Researcher: This site on an SLH domain-containing protein from Bacteroidota mixes acidic and basic side chains with nonpolar patches, across both helices and loops. An antibody Fv has to fit that shape while paying for every charge it takes out of water.

The target is: MNKYGLIAIKSTQNFKENYSITEIYSRTAQVIFDSKSSQEKSCPKATYLGLCEEGLVKGIPEGKYTRSIDNKAYAVKAIKILKQTSQTLFSPKELWEQLELGNKSHNSQMDVVLALWENGLIVN

The starting Fv is: VH: QVQLVQSGAEVKKPGASVKVSCKASGYTFTNSDINWMRQAPGQGLEWMGQILPSDGKTKYADKFQGRVTFTLDTSISTAYMELSRLRSDDTAVYYCARGGDKGRSGFAYWGQGTLVTVSS VL: DVVMTQSPLSLPVTLGQPASISCRSSQSLVSLDGVTYLHWYLQKPGQSPQLLIYKASNRASGVPDRFSGSGSGTDFTLKISRVEAEDVGVYYCMQIYDEPYTFGQGTKLEIK

In silico complex, binder last:
Amino acid sequence: MNKYGLIAIKSTQNFKENYSITEIYSRTAQVIFDSKSSQEKSCPKATYLGLCEEGLVKGIPEGKYTRSIDNKAYAVKAIKILKQTSQTLFSPKELWEQLELGNKSHNSQMDVVLALWENGLIVN
Amino acid sequence: QVQLVQSGAEVKKPGASVKVSCKASGYTFTNSDINWMRQAPGQGLEWMGQILPSDGKTKYADKFQGRVTFTLDTSISTAYMELSRLRSDDTAVYYCARGGDKGRSGFAYWGQGTLVTVSS
Amino acid sequence: DVVMTQSPLSLPVTLGQPASISCRSSQSLVSLDGVTYLHWYLQKPGQSPQLLIYKASNRASGVPDRFSGSGSGTDFTLKISRVEAEDVGVYYCMQIYDEPYTFGQGTKLEIK
Repeated sequence: MNKYGLIAIKSTQNFKENYSITEIYSRTAQVIFDSKSSQEKSCPKATYLGLCEEGLVKGIPEGKYTRSIDNKAYAVKAIKILKQTSQTLFSPKELWEQLELGNKSHNSQMDVVLALWENGLIVN
Repeated sequence: QVQLVQSGAEVKKPGASVKVSCKASGYTFTNSDINWMRQAPGQGLEWMGQILPSDGKTKYADKFQGRVTFTLDTSISTAYMELSRLRSDDTAVYYCARGGDKGRSGFAYWGQGTLVTVSS
Repeated sequence: DVVMTQSPLSLPVTLGQPASISCRSSQSLVSLDGVTYLHWYLQKPGQSPQLLIYKASNRASGVPDRFSGSGSGTDFTLKISRVEAEDVGVYYCMQIYDEPYTFGQGTKLEIK
């Protein structure tokens, strides 16, 4: 599990209704990374916030938290695969390859998905 | 329940600015985006852009880039749209709408509209 | 920008008869996870738009079941099985797949 997976887990566990999930994510990323570029890396951030917006992360209200459709779509499709093959252990790269996106580069999106999935934080 | 209430009609001269307010109630303001549309008399709807109250980030349609600014006052759950350097073809009804909750499910809640008339 | 094209632009209908409105997008509105980002609105005279159909085929809360949406990819249809007097207004399709979000030109439904 990489640092973006850890941010997703901690943001979910630390969620409080008087703060936005976007604010909690940003604070969590500041604790884990020194650089702003790592804190604000768009692909893993949009993946997490996209799952939250769909109501797929336990305890996080559905809403609109990201403008990205693509990173959300990758994450939602990955969860469908994990539910259909719940006995299979995937690495982030292996799960990314299951999406069949051709030459598009993986950029920590599946690290987020797998961290949430493996820690029981995805809604059934 | 969910309600968006806009400020009243305005009459402006060319070259002026207008600021329309949109007060939200009945939901957690930071959980959804606010979208701004306009409709010229007898014409169709046009999306002007959006603001995410969760982090204040904006997207403006290219046509309005440089003339429109979206702002928030989260303490009173209110969004603002300011359009500057007004022209006569900016005469329209301006709407705010709450974005869909789950998965971009469309705009179920709209403000009542604000007529802005630009005339010399 | 995604261009949304509605047909017809004017739709006179006899009360109690079916009506059908077509919407076509200049690009696919379907995301990788199978979601179609196409919505339908009705603007009754003097009112704000109201959401009728979201994600191509789902009726919004409180919308009568005589309204239905269908289609995928680039071709979409709104159907009214039996037109009532309260259905008068302008119907818009809208895409929110790609920014800027764009509307069709509108279809004015009238009772003839």

Modeller: The structures and binding effects that follow, however plausible, are computed predictions and not measurements. HC and LC mark the binder's heavy and light chains, each numbered sequentially rather than by an antibody scheme.

Researcher: The first design combines HC Q50W and HC K102S. HC Gln50, in CDR-H2, only grazes target Lys64 and Arg67, while HC Lys102, in CDR-H3, rests against target Glu62. Should the pair go into affinity maturation?

Modeller: No, it is predicted to undermine binding severely compared with the start. No reliable bound arrangement emerges, and this design alone cannot separate the two changes.

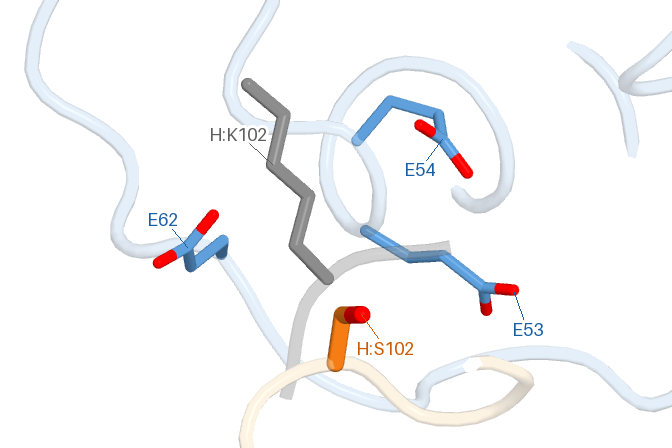
HC K102S overlaid on the earlier pose near target Glu53, Glu54 and Glu62, with the old side chain gray, the new one orange and target residues blue. In every panel, a dashed line is a polar contact in that particular model; a bond that most other predictions lack is treated as absent in the text.

Researcher: LC Asp33, in CDR-L1, lies against target Ala73 and Val76 and has a backbone-mediated hydrogen bond with target Lys80. Does LC D33N disrupt association?

Modeller: Yes, predicted association is badly disrupted, with no dependable pose. Asparagine keeps the size but drops the charge, so a negative group may matter beside this lysine-bearing helix.

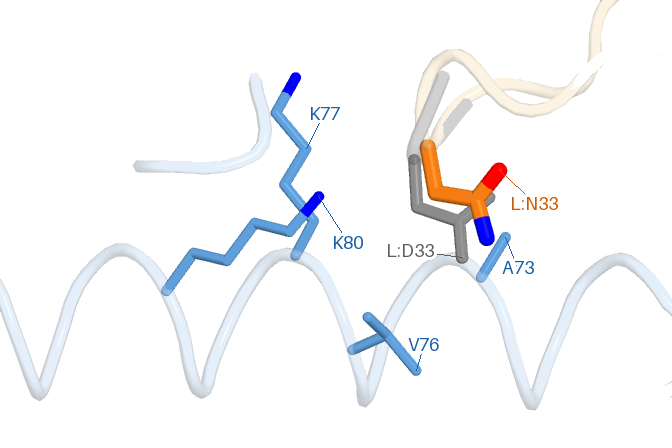
LC D33N overlaid on the earlier pose, with target Ala73, Val76, Lys77 and Lys80.

Researcher: On the other chain, HC Asp33 in CDR-H1 sits against target Lys64 and forms a salt bridge with it. Is HC D33T predicted to strengthen or weaken binding?

Modeller: It is predicted to weaken it greatly. The new contacts are uncertain, but neutral threonine cannot keep that ion pair, which is a plausible cause.

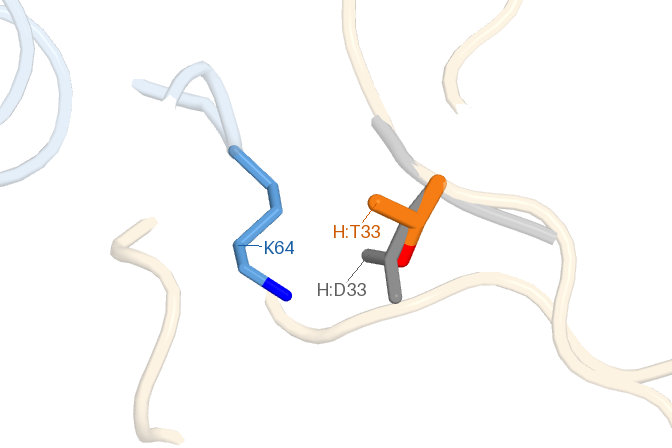
HC D33T overlaid on the earlier pose beside target Lys64.

Researcher: HC Ser54, in CDR-H2, makes a backbone-mediated hydrogen bond with target Ser20. How would you tag HC S54H: better, worse or tie?

Modeller: Worse in predicted binding, and without a trustworthy pose. An imidazole ring may be too bulky where serine fits.

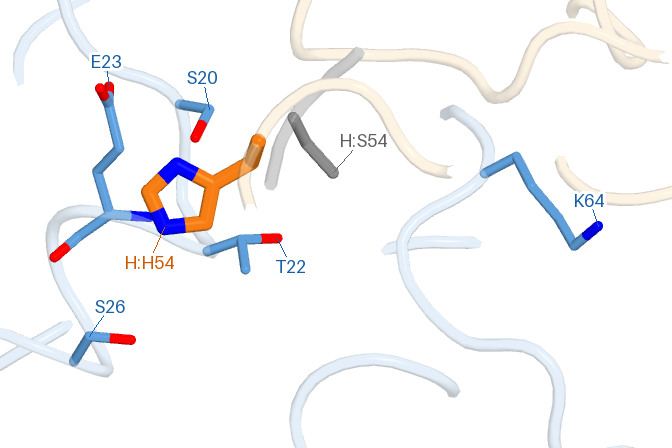
HC S54H with target Ser20, Thr22, Glu23, Ser26 and Lys64.

Researcher: HC Asp55, in CDR-H2, touches target Thr22, and LC Leu32, in CDR-L1, nestles among target Tyr74, Lys77 and Leu101. Should HC D55I with LC L32W go into maturation?

Modeller: No, modelled binding falls sharply, and the Fv has no clear placement. Tryptophan could crowd the helix, or isoleucine could suit its polar surroundings poorly, but neither change is isolated.

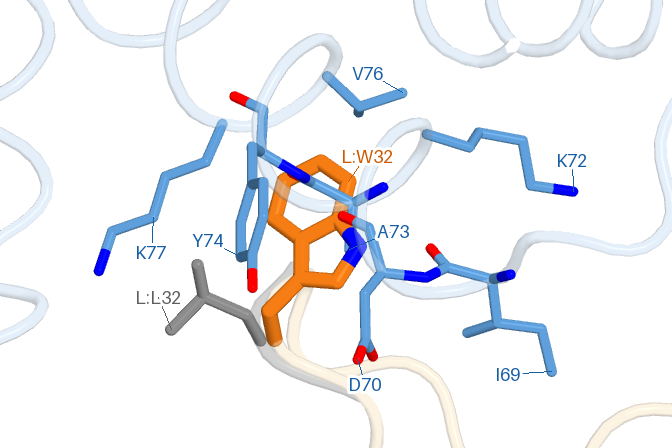
LC L32W overlaid on the earlier pose, with target residues including Ala73, Tyr74 and Lys77.

Researcher: Back to LC Asp33, beside target Ala73, Val76 and Lys80. Does LC D33S disrupt association?

Modeller: Yes, heavily, according to the prediction, which gives no firm geometry. Serine and asparagine can both form hydrogen bonds, yet neither substitutes, pointing again to the charge.

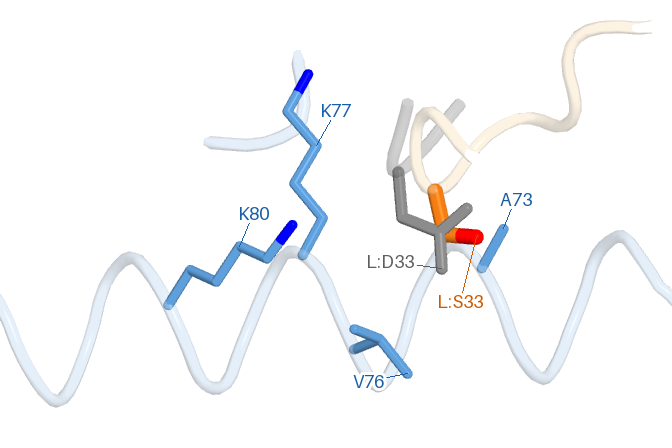
LC D33S overlaid on the earlier pose near target Ala73, Val76, Lys77 and Lys80.

Researcher: HC D33Y puts an aromatic ring in place of the aspartate paired with target Lys64. Stronger or weaker?

Modeller: Binding is predicted to be much weaker, with the pose unresolved. Tyrosine's extra surface apparently cannot replace a compact acid.

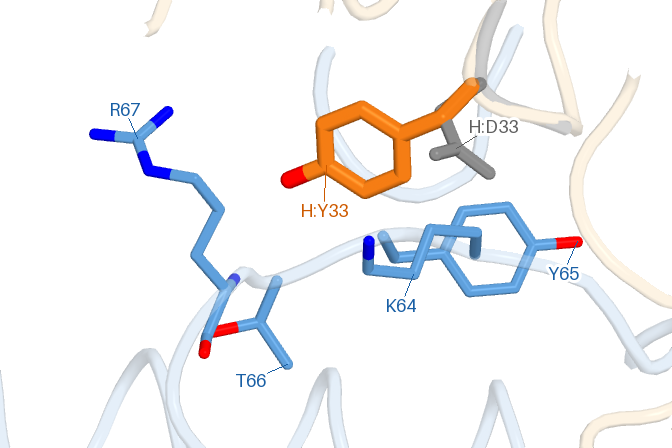
HC D33Y overlaid on the earlier pose, with target Lys64 through Arg67.

Researcher: HC D33R reverses the charge of that same partner of target Lys64. Better, worse or tie?

Modeller: Far worse, as computed. There are no reliable contacts to read, but a long cation near target Lys64 and Arg67 would probably be repelled.

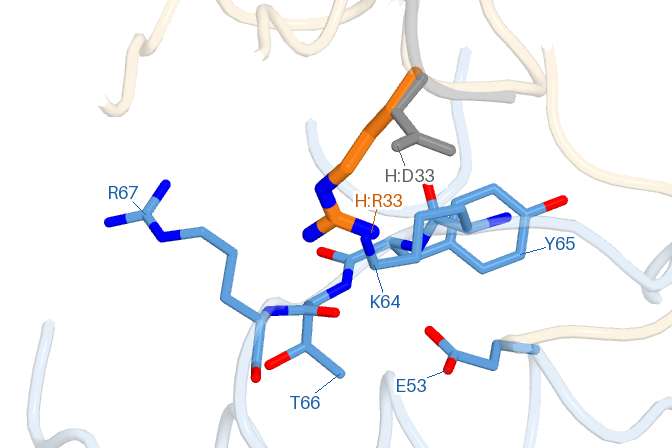
HC D33R overlaid on the earlier pose, with target Glu53 and Lys64 through Arg67.

Researcher: Now take HC Q50W alone, replacing the glutamine that skims target Lys64 and Arg67. Should it go forward?

Modeller: No, it is expected to undermine binding severely, and no convincing complex appears. A lightly contacting position may still lack room for an indole. This change could account for the first design's result, leaving the effect of HC K102S unknown. The start remains the best design so far.

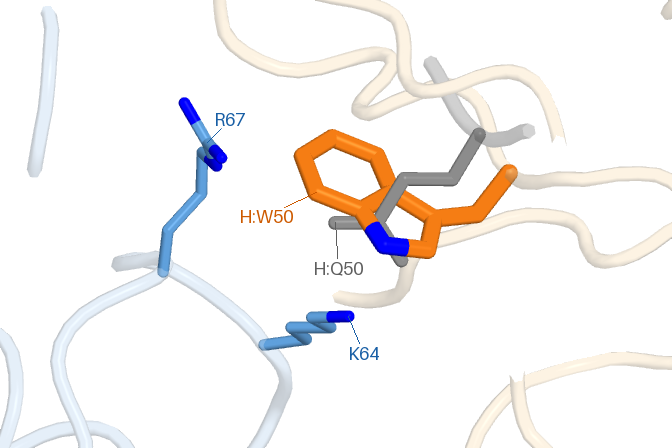
HC Q50W with target Lys64 and Arg67.

Researcher: HC Arg104, in CDR-H3, forms a salt bridge with target Glu53, leans on target Lys64 and Ile69, and hydrogen-bonds to the target backbone at Thr66, Arg67 and Ser68. It also lies near the positive charges of target Lys64 and Lys72. Does HC R104D disrupt association?

Modeller: No, predicted association is strongly promoted, making this the best design so far. HC Asp104 forms salt bridges with both lysines. It gives up arginine's hydrogen bonds and sits near target Glu53 and Glu54, and HC Asp33 loses its salt bridge to target Lys64. Meanwhile, HC Asn31 gains contact with target Pro61, and HC Ser54 a hydrogen bond to target Thr22. Turning repulsion from the lysines into attraction probably outweighs the costs: a well-connected residue can still carry an unfavorable charge.

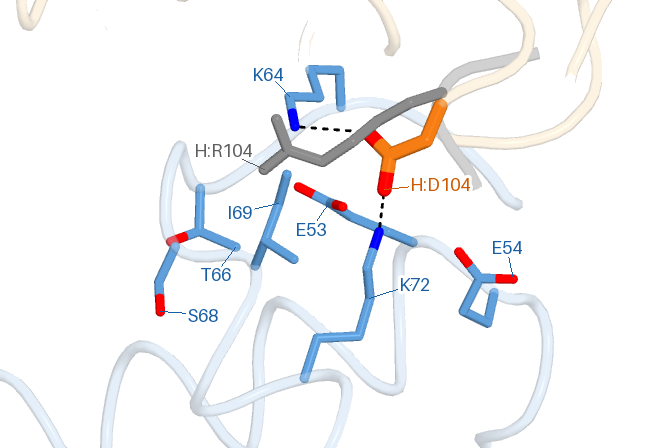
HC R104D with target residues including Glu53, Glu54, Lys64 and Lys72.

Researcher: With HC R104D carried forward, LC L32I reshapes the side chain touching target Tyr74, Lys77 and Leu101. Does it strengthen or weaken binding?

Modeller: It is predicted to strengthen it, and joins the best design so far. LC Ile32 keeps those contacts and adds target Ala73. Branching nearer the backbone seems to fit this patch better at the same size.

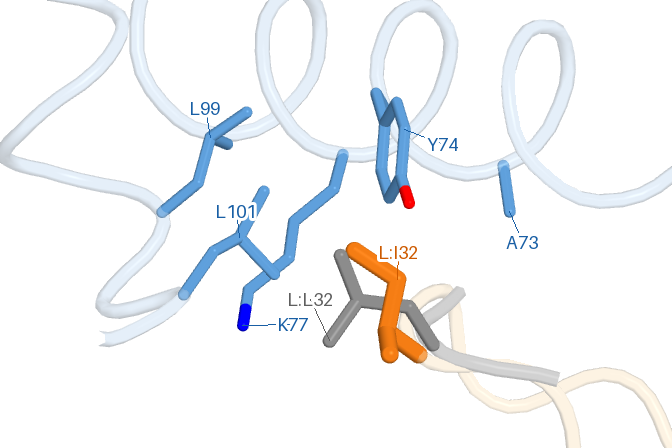
LC L32I with target Ala73, Tyr74, Lys77, Leu99 and Leu101.

Researcher: HC Ser32, in CDR-H1, scarcely reaches target Lys64. What tag does HC S32Y get?

Modeller: Tie. Predicted binding stays about the same, so this design is not adopted. The tyrosine meets target Gly63 and hydrogen-bonds to the backbone of target Glu62, while HC Asn31 trades its hydrogen bond to target Tyr65 for simple contact. The gains and loss may cancel.

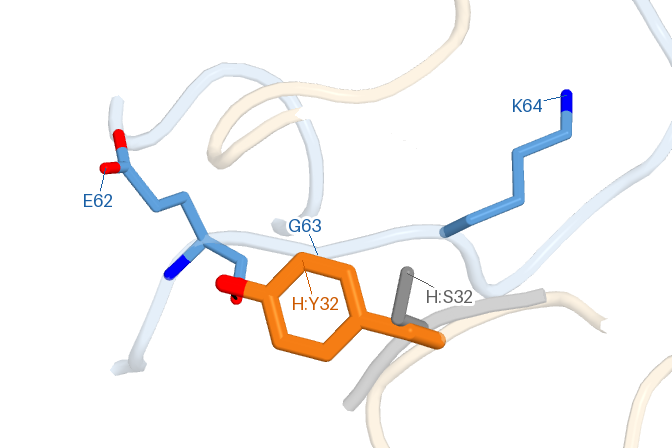
HC S32Y with target Glu62, Gly63 and Lys64.

Researcher: LC Glu99, in CDR-L3, lies against target Arg67 and forms a salt bridge with it. Should LC E99W go into maturation?

Modeller: No, computed binding drops steeply. Tryptophan still touches the arginine but cannot form the ion pair. HC Lys59 also loses contact with target Arg67, and LC Ile32 with target Lys77, suggesting that both lost charge and added bulk contribute.

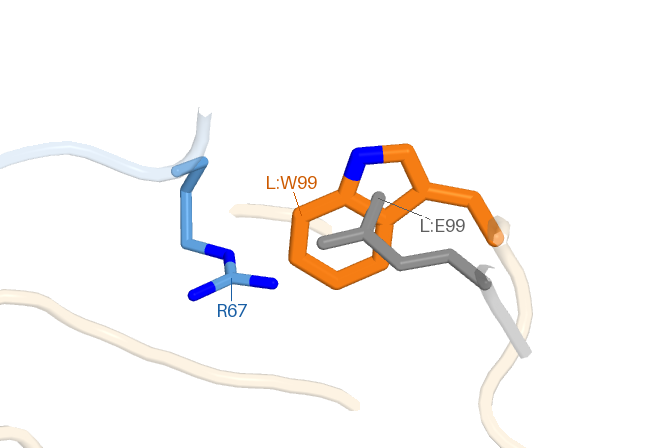
LC E99W beside target Arg67.

Researcher: HC D55G removes the side chain resting on target Thr22. Does that disrupt association?

Modeller: Yes, association is predicted to suffer. Glycine hardly reaches the threonine, and HC Ser54 loses its bond with target Ser20. HC Lys57 is no longer close to the like charge of target Lys45, but that relief apparently cannot offset lost contact and perhaps a looser loop.

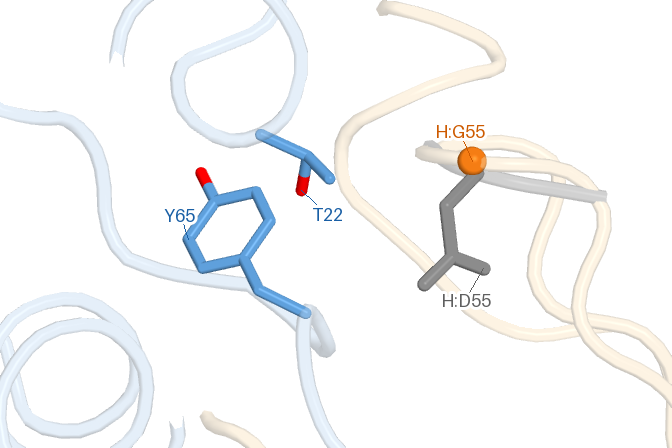
HC D55G with target Thr22 and Tyr65.

Researcher: In the best design so far, HC Asp33 touches target Lys64 without a salt bridge. Would HC D33L strengthen or weaken binding?

Modeller: It is predicted to weaken it greatly, leaving no credible pose. A lost salt bridge cannot explain this result. The position may need aspartate's shape or negative charge even without direct pairing.

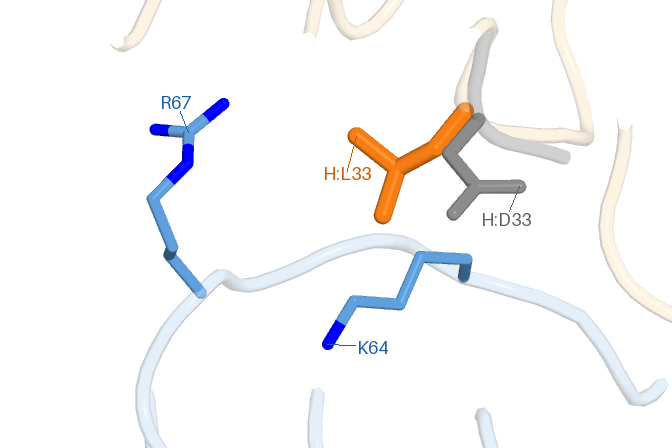
HC D33L overlaid on the earlier pose near target Lys64 and Arg67.

Researcher: Consider HC S32Y together with HC T58A. HC Ser32 only brushes target Lys64, as HC Thr58 in CDR-H2 does target Arg67. Better, worse or tie?

Modeller: Better in predicted binding, so both enter the best design so far. HC Tyr32 lies on target Gly63, while HC Ala58 still scarcely meets target Arg67. HC Gln50 gains a backbone-mediated hydrogen bond with that arginine, and HC Asn31 again swaps its bond to target Tyr65 for contact. Since HC S32Y alone ties, HC T58A seems to contribute, perhaps by letting CDR-H2 settle differently. Whether it needs the tyrosine is unknown.

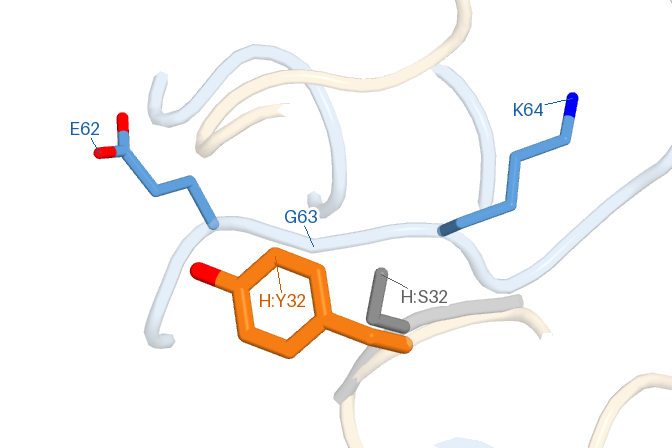
HC S32Y in the paired design, with target Glu62, Gly63 and Lys64.

Researcher: In CDR-H2, HC Ile51 has marginal contact with target Arg67, and HC Leu52 lies across target Thr66 and Arg67. Should HC I51F with HC L52Y go forward?

Modeller: No, the pair is predicted to undermine binding. HC Phe51 has no steady target contact. HC Tyr52 reaches target Lys64, Tyr65 and Arg67 and hydrogen-bonds to the backbone of target Thr66. However, HC Gln50 loses its backbone-mediated bond with target Arg67, and HC Ser54 its bonds with target Ser20 and Thr22. The added bulk may shift the loop, though neither ring can be singled out.

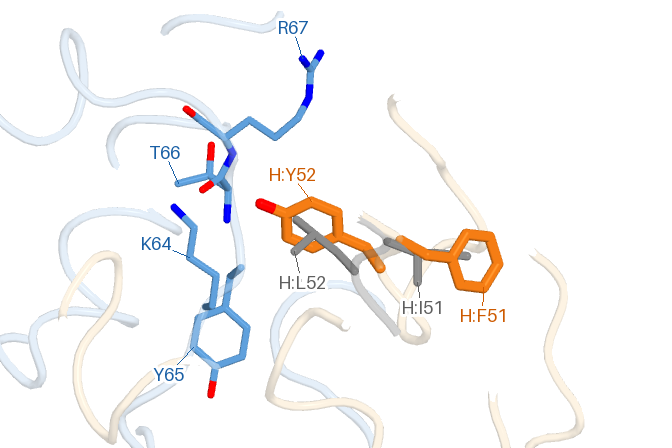
HC L52Y and HC I51F with target Lys64 through Arg67.

Researcher: Which design is best overall?

Modeller: The one carrying HC S32Y, HC T58A, HC R104D and LC L32I. It is predicted to bind far better than the start, with a confidently modelled interface.

Its sequence is: VH: QVQLVQSGAEVKKPGASVKVSCKASGYTFTNYDINWMRQAPGQGLEWMGQILPSDGKAKYADKFQGRVTFTLDTSISTAYMELSRLRSDDTAVYYCARGGDKGDSGFAYWGQGTLVTVSS VL: DVVMTQSPLSLPVTLGQPASISCRSSQSLVSIDGVTYLHWYLQKPGQSPQLLIYKASNRASGVPDRFSGSGSGTDFTLKISRVEAEDVGVYYCMQIYDEPYTFGQGTKLEIK

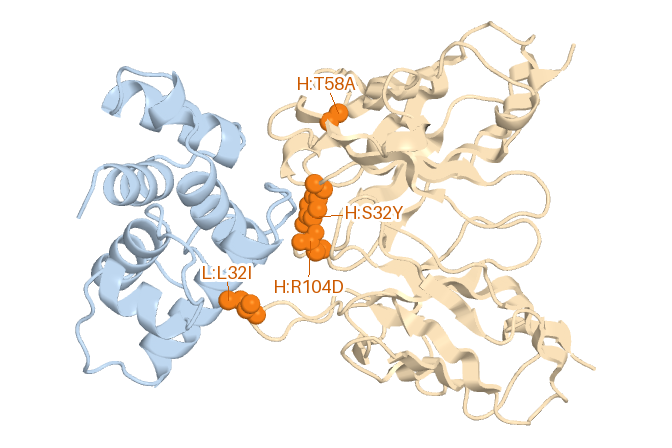
The whole final complex, with the target pale blue, the binder pale orange and side chains that differ from the start as orange spheres.

Researcher: So what does this target want from a binder?

Modeller: The predictions favor short acids facing its lysines: HC Asp104 pairing with target Lys64 and Lys72, HC Asp33 beside target Lys64, and LC Asp33 near target Lys80. They also prefer glutamate to tryptophan at LC position 99, although its salt bridge to target Arg67 is not among the final contacts.

Against the helix, they favor compact, branched LC Ile32, while LC Tyr37 and LC Tyr97, never varied here, cover target Ile69. In CDR-H2, they favor preserving the hydrogen bonds of HC Gln50 and HC Ser54 and the close fit of HC Leu52 and HC Asp55. HC Tyr32 and HC Ala58 are supported as a pair.

They disfavor arginine beside the target's lysine pair, replacing either chain's Asp33, glycine at HC position 55, and bulky rings at the CDR-H2 positions tried. Matching charge and preserving neighboring bonds appear to matter more than adding contacts.